User: How can an antibody grip a surface where exposed leucines and valines lie among charged lysine, arginine and glutamate side chains? The target is a lipoyl-binding domain-containing protein from Thermoactinomycetaceae.

Target sequence: MKIQSSIVSSYHGTVVKIFHPFSLSFRKDQPLFLIRTKEGLLKEVVADSPGTIHSFEVSVGDEVVPGMILAYTEEDLSDYESGHDSKASETC

Starting antibody Fv: VH: EVQLVQSGAEVKKPGASVKVSCKASGYTFTEYVIYWVRQAPGQGLEWIGEIYAKYDLKNFNEKFKSRATLTVDTSTSTAYLELSSLRSEDTAVYYCARRGYSDYWGQGTLVTVSS VL: DIQMTQSPSSLSASVGDRVTITCKASQNIDDSLAWFQQKPGKAPKGLIRSASTLESGVPSRFSGSGSGTDFTLTISSLQPEDFATYYCQQVNHNSITFGQGTKVEIK

Modelled complex:
Amino acid sequence: MKIQSSIVSSYHGTVVKIFHPFSLSFRKDQPLFLIRTKEGLLKEVVADSPGTIHSFEVSVGDEVVPGMILAYTEEDLSDYESGHDSKASETC
Amino acid sequence: EVQLVQSGAEVKKPGASVKVSCKASGYTFTEYVIYWVRQAPGQGLEWIGEIYAKYDLKNFNEKFKSRATLTVDTSTSTAYLELSSLRSEDTAVYYCARRGYSDYWGQGTLVTVSS
Amino acid sequence: DIQMTQSPSSLSASVGDRVTITCKASQNIDDSLAWFQQKPGKAPKGLIRSASTLESGVPSRFSGSGSGTDFTLTISSLQPEDFATYYCQQVNHNSITFGQGTKVEIK
Repeated sequence: MKIQSSIVSSYHGTVVKIFHPFSLSFRKDQPLFLIRTKEGLLKEVVADSPGTIHSFEVSVGDEVVPGMILAYTEEDLSDYESGHDSKASETC
Repeated sequence: EVQLVQSGAEVKKPGASVKVSCKASGYTFTEYVIYWVRQAPGQGLEWIGEIYAKYDLKNFNEKFKSRATLTVDTSTSTAYLELSSLRSEDTAVYYCARRGYSDYWGQGTLVTVSS
Repeated sequence: DIQMTQSPSSLSASVGDRVTITCKASQNIDDSLAWFQQKPGKAPKGLIRSASTLESGVPSRFSGSGSGTDFTLTISSLQPEDFATYYCQQVNHNSITFGQGTKVEIK
């Protein structure tokens, strides 16, 4: 089962790196963005489910806020490994 | 508790290189940025660069980019700054610091460059 | 390349005085500014993050304000332990820049 979804920022900060997945495919808990917060901390934005990037909505250097869409995706919910709360890691 | 312990003072001649170590403890080394700052006698703070060990991401002050090398050894939780082609104006105290909600700083390493 | 300019470079003040230090960024940095205190022979210590948020354990006589390009650190009633050099710092996605420092001396 595939659904339309998005990757959103949990942080207020600046995009430092976009991890471009091979063939635009990503796995659960895969880092997709690295954000430097206003405090200077590096935080990862990770995928909650496996899927495919449809489009990137931000570039390195862009300012982002909590809830801002970073990418539109198509998520694959056929995976047995669903149900984990995935979050960006704390880098500070 | 977080600690950063730096190597001892160095005396170097112009043209030489110096390598300062910064051994970290009390946290997951690869999850935090280490940055390097120097302070010449009687002068202000000058950022040299930073390294994020998890992805080997580095950023440098353009002033130092050609002469500074930042590395890590994750097996020993140690960061290194190497500065080459030393000149007398490189005489300074060199600090490592871990970026966090609170920054933690090493004790500083005096590098003296003199003939 | 963002440049941070502090003023004044130094000032003399008495215990109990209100002290104001300013920091100007060469371009808009929103509120991404920190203040540090450094005493002789010691590593810097963080005071304020995000322009106005006091770090844990910092006395309430310290306050920060500003956004965009103009920022202020205020010490409302100077204490003996506040004689030090103060630095502003900006952080963006690929650099850190310090102001040149402001030395606060006893009058």

Model: It has to cover nonpolar groups without stranding nearby charges away from water or a partner. All structures and effects here come from computation, not experiment. HC and LC mark the antibody's heavy and light chains, each numbered sequentially, and the template is the best design so far.

User: What does LC D30G do in CDR-L1?

Model: Computed binding is about level, so the template stays. Glycine gives up a salt bridge to target K38 but also removes a negative charge near target E63, and these effects may cancel. LC R49 also loses contact with target E39.

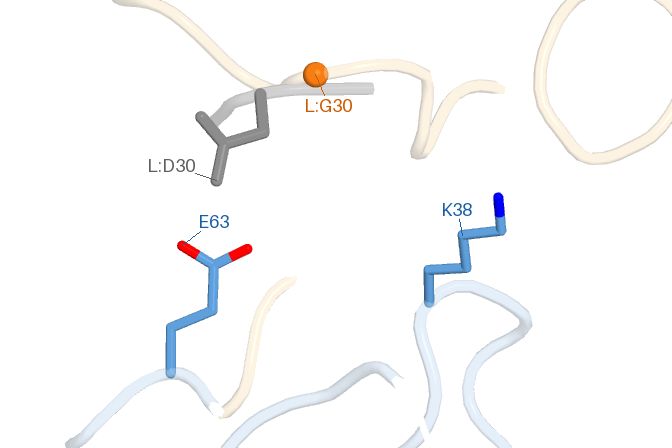
LC D30G near target K38 and E63, with the old side chain gray, the new orange and target residues blue. Here and below, any dashes link polar atoms that lie close in one sampled model; some don't hold up in repeat predictions, and the text doesn't count them.

User: And HC Y52F in CDR-H2?

Model: Computed binding goes up, and this candidate becomes the template. The ring rests against target L34 and L42 with or without its hydroxyl. Elsewhere, HC R99 no longer sits close to the like charge of target R36, which may contribute.

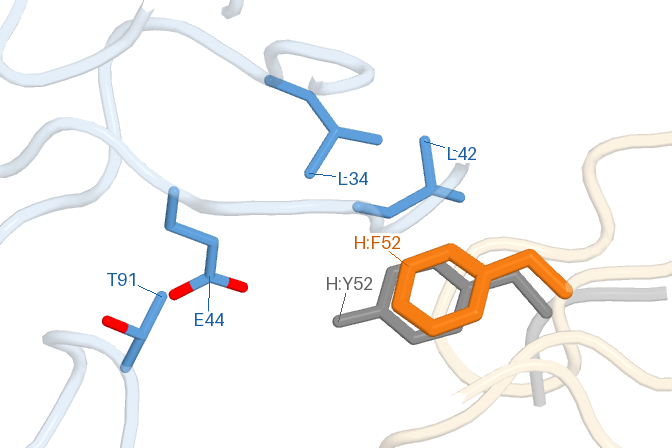
HC Y52F beside target L34, L42 and E44.

User: What about LC H93F in CDR-L3?

Model: Predicted affinity hardly moves, and the mutation is not kept. Histidine touches target T14 and makes a backbone hydrogen bond to R36. Phenylalanine adds target V60 and G61 but loses that bond, possibly an even trade.

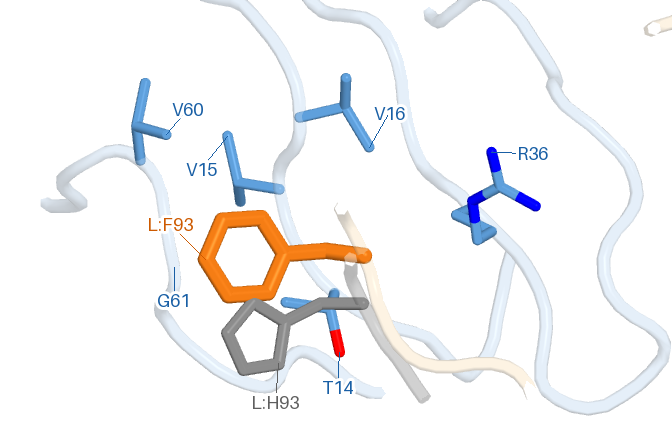
LC H93F with target T14, R36, V60 and G61.

User: What if CDR-H3 changes with it, as HC R99K + HC Y101I + LC H93F?

Model: Computed binding rises sharply, and all three enter the template. HC K99 lies against target G40 as arginine did, while HC I101 keeps target L41 and adds E39. LC F93 now covers target T14, V16 and G61 with the R36 backbone bond intact, although the salt bridge from LC D31 to target K38 goes. Smaller CDR-H3 side chains may let the loops settle better, but no single mutation can take the credit.

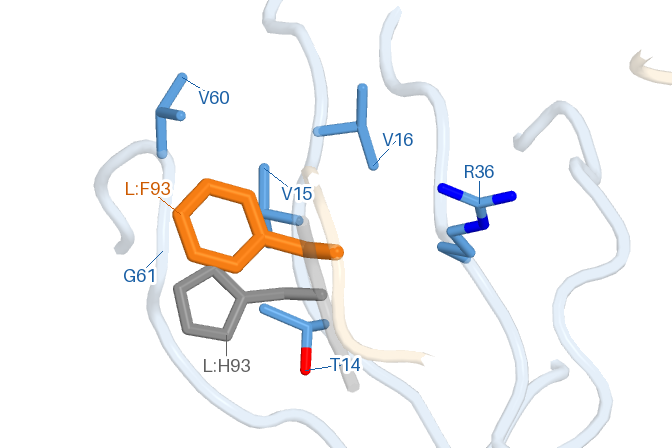
LC H93F with target T14, V16, R36 and G61.

User: How does HC Y55G fare in CDR-H2?

Model: It is expected to reduce affinity greatly. Tyrosine lies across target F19, L34 and E44 and hydrogen-bonds to E44. Glycine offers neither ring nor hydroxyl, and the candidate has no reliably modelled binding position.

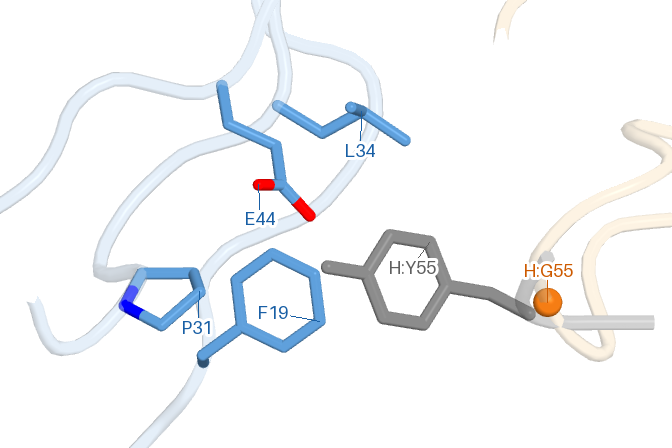
HC Y55G near target F19, L34 and E44.

User: And the reversal HC F52Y?

Model: Computed binding is essentially unchanged, so phenylalanine stays. Both rings contact target L34 and L42, which suggests that the earlier benefit of removing the hydroxyl depends on the surrounding residues.

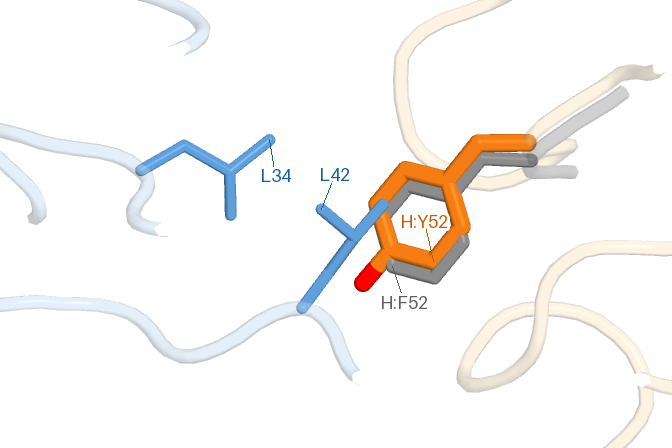
HC F52Y beside target L34 and L42.

User: What happens with HC L57Y, in the same loop?

Model: Computed binding goes down, and leucine is retained. Tyrosine exchanges contact with target K17 for V16 and L42, while LC F93 loses its backbone bond to target R36. The larger ring may shift the fit across both chains.

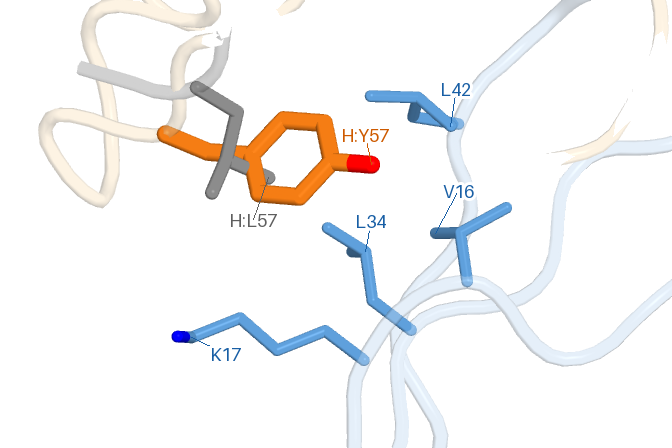
HC L57Y among target V16, K17 and L42.

User: How about HC Y32L + LC S32I + LC F93L, spanning CDR-H1, CDR-L1 and CDR-L3?

Model: Predicted affinity falls steeply. In the template, HC Y32 meets target L41, LC S32 hydrogen-bonds to the target K38 backbone, and LC F93 covers the patch around target T14. The candidate's placement is too uncertain to describe new contacts or assign blame.

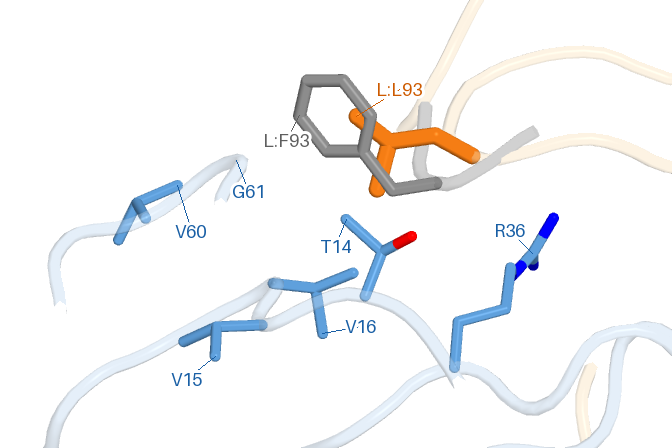
LC F93L near target T14, V16 and G61.

User: And HC Y32M + HC F52L + LC F93Y?

Model: A large drop in computed binding leaves the template as it is. HC M32 lets go of target L41, HC L52 keeps target L42 but loses L34, and HC L57 parts from target K17. LC Y93 swaps target V16 for V60. Thinner coverage of the leucines is a plausible cause, though the mutations are not separated.

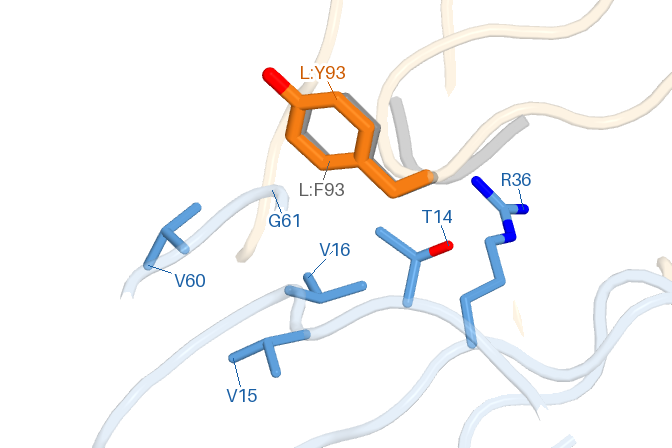
LC F93Y with target T14, V16, V60 and G61.

User: What does HC V33Y do in CDR-H1?

Model: Computed binding goes far down. Tyrosine keeps valine's contact with target L42 and reaches R36, but HC F52 loses target L34 and LC S32 loses its bond to the target K38 backbone. The position seems to lack room for a large ring.

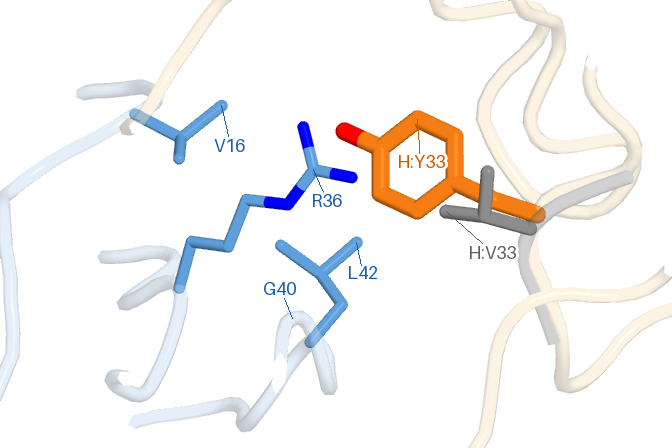
HC V33Y beside target R36 and L42.

User: What about HC Y55R?

Model: This is expected to reduce affinity substantially. Arginine forms a salt bridge with target E44 and touches F19 and P31, but gives up L34. HC L57 also loses target K17, and LC F93 gains target V60 while losing its R36 bond. Charge pairing apparently cannot replace the fit of tyrosine's ring.

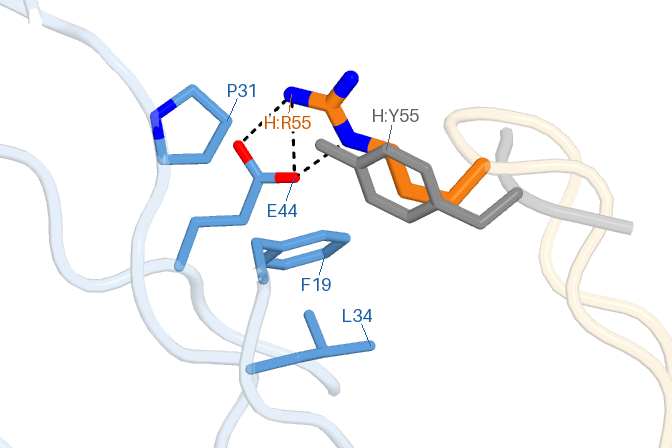
HC Y55R with target F19, P31, L34 and E44.

User: And HC K99Y in CDR-H3?

Model: Computed binding drops heavily, with no dependable model of the complex. Lysine lies against target G40, where the target backbone is exposed, and a rigid ring may not fit where a flexible chain does.

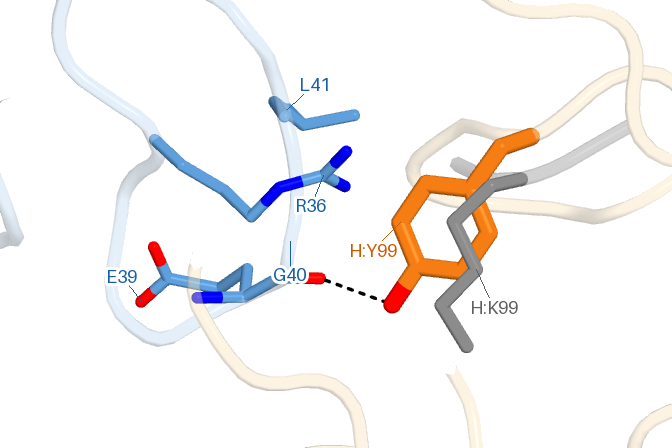
HC K99Y near target R36, E39 and G40.

User: What comes of HC F52Y + HC I101D + LC F93H?

Model: Predicted affinity is much lower. HC Y52 keeps both leucine contacts, but HC D101 only grazes target L41 and leaves E39, while LC H93 retains just the backbone bond to target R36. Since HC F52Y alone is neutral, the other two are likelier causes, perhaps through lost packing and an acid placed near target E39.

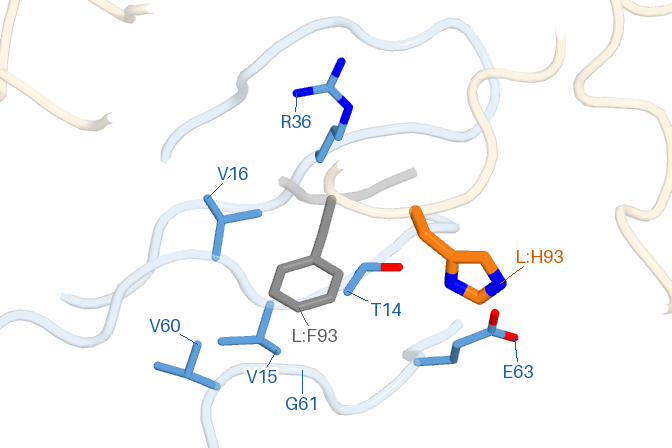
LC F93H with target T14, V16, R36 and G61.

User: How does LC F93T do alone?

Model: Computed binding goes down. Threonine merely brushes target R36, losing the backbone bond and the contacts with T14, V16 and G61. It is probably too short to span this patch, and phenylalanine stays.

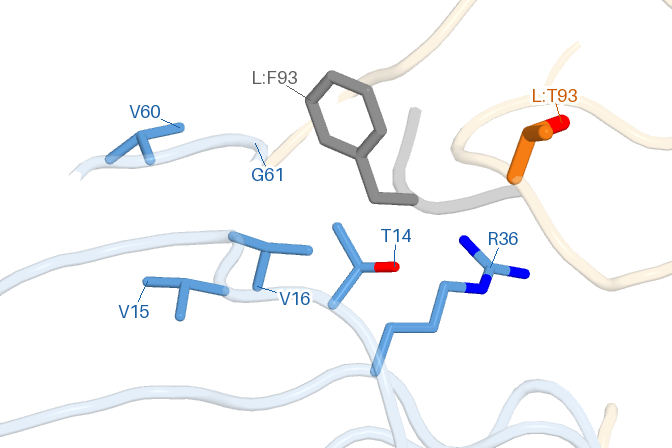
LC F93T near target T14, V16 and R36.

User: What about LC D31T + LC S32P + LC S50Y, in CDR-L1 and CDR-L2?

Model: Together they are expected to reduce affinity severely. LC D31 has little contact to lose, but the serines hydrogen-bond to the target K38 backbone and to E39. Proline and a bulky ring could disrupt that arrangement, although no trustworthy pose emerges to show it.

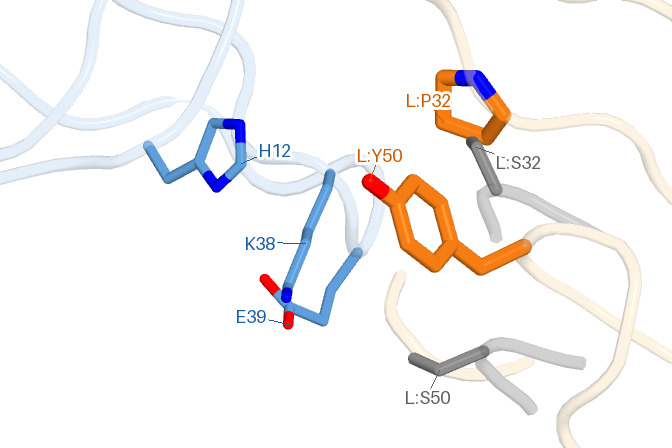
LC S32P + LC S50Y near target H12, K38 and E39.

User: And LC S50P by itself?

Model: Computed binding falls a long way, so serine remains. The hydrogen bond to target E39 gives way to a glancing contact, and HC Y55 loses target L34. Both the missing hydroxyl and proline's constrained backbone may matter.

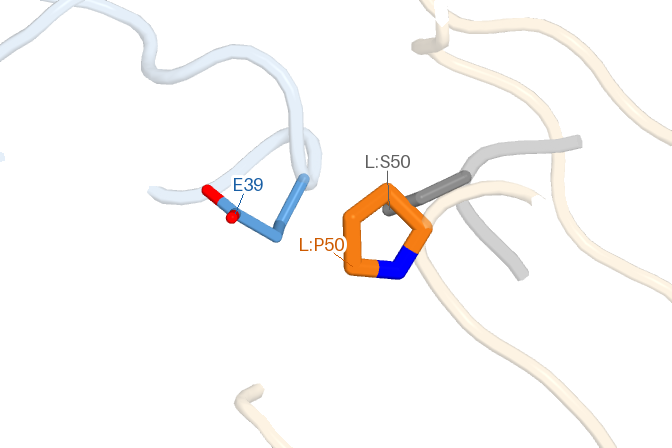
LC S50P beside target E39.

User: What does HC K54I + LC D30E + LC D31E do?

Model: It lowers computed binding greatly, leaving the bound arrangement uncertain. Isoleucine cannot make the CDR-H2 lysine's salt bridge to target E44. The CDR-L1 acids keep their charge but grow longer, which might alter their spacing from target K38 and E63. The individual effects are unresolved.

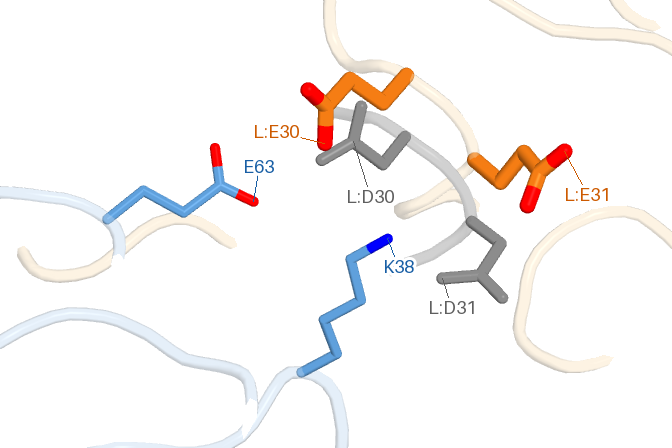
LC D30E + LC D31E near target K38 and E63.

User: And LC N92W in CDR-L3?

Model: It is expected to enhance affinity and joins the template. Asparagine scarcely reaches target R36, whereas tryptophan lies against T14 and E63. Neighbouring LC F93 gains target V60 and a backbone bond to T14. LC D31 regains its salt bridge to target K38, though LC S32 loses its hydrogen bond there. The broad ring plausibly helps seat the loop.

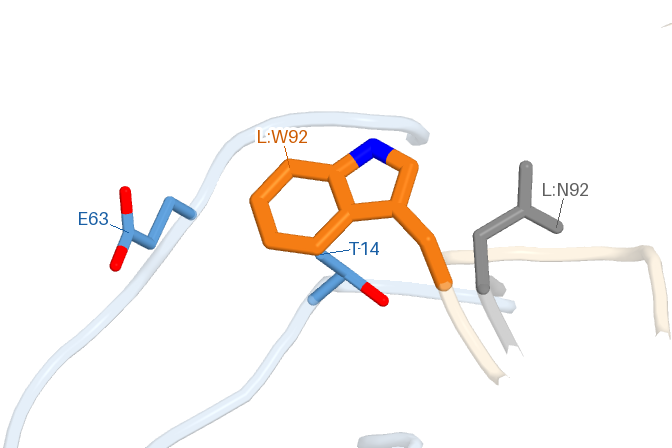
LC N92W beside target T14 and E63.

User: Which design is best overall, and what does this target want?

Model: The best carries HC Y52F + HC R99K + HC Y101I + LC N92W + LC H93F. Its computed binding is far above the start's, and its interface is confidently modelled.

Final sequence: VH: EVQLVQSGAEVKKPGASVKVSCKASGYTFTEYVIYWVRQAPGQGLEWIGEIFAKYDLKNFNEKFKSRATLTVDTSTSTAYLELSSLRSEDTAVYYCARKGISDYWGQGTLVTVSS VL: DIQMTQSPSSLSASVGDRVTITCKASQNIDDSLAWFQQKPGKAPKGLIRSASTLESGVPSRFSGSGSGTDFTLTISSLQPEDFATYYCQQVWFNSITFGQGTKVEIK

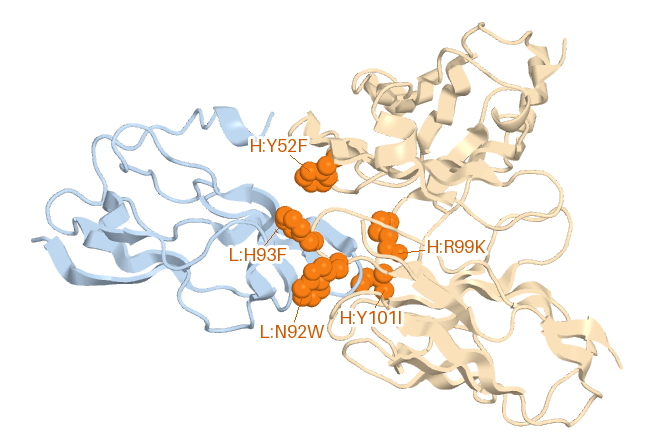
The final complex, with the target pale blue, the antibody pale orange and mutated side chains as orange spheres.

The predictions favor aromatic rings in two regions. HC F52 covers target L34 and L42, with tyrosine also tolerated, and HC Y55 combines packing against target F19 and L34 with a hydrogen bond to E44. LC W92 and LC F93 cover the patch around target T14.

Around target E39 to L42, they favor leaner side chains: compact HC V33, flexible HC K99 and nonpolar HC I101, the last supported only in combination. Polar partners complete the modelled interface, with LC S50 meeting target E39, HC K54 meeting target E44, LC D31 meeting target K38 and the unvaried HC E50 meeting target R36.

They disfavor tyrosine at HC 33, 57 or 99, glycine or arginine at HC 55, threonine at LC 93 and proline at LC 50. An added contact or salt bridge seems to help computed binding only when the surrounding packing survives.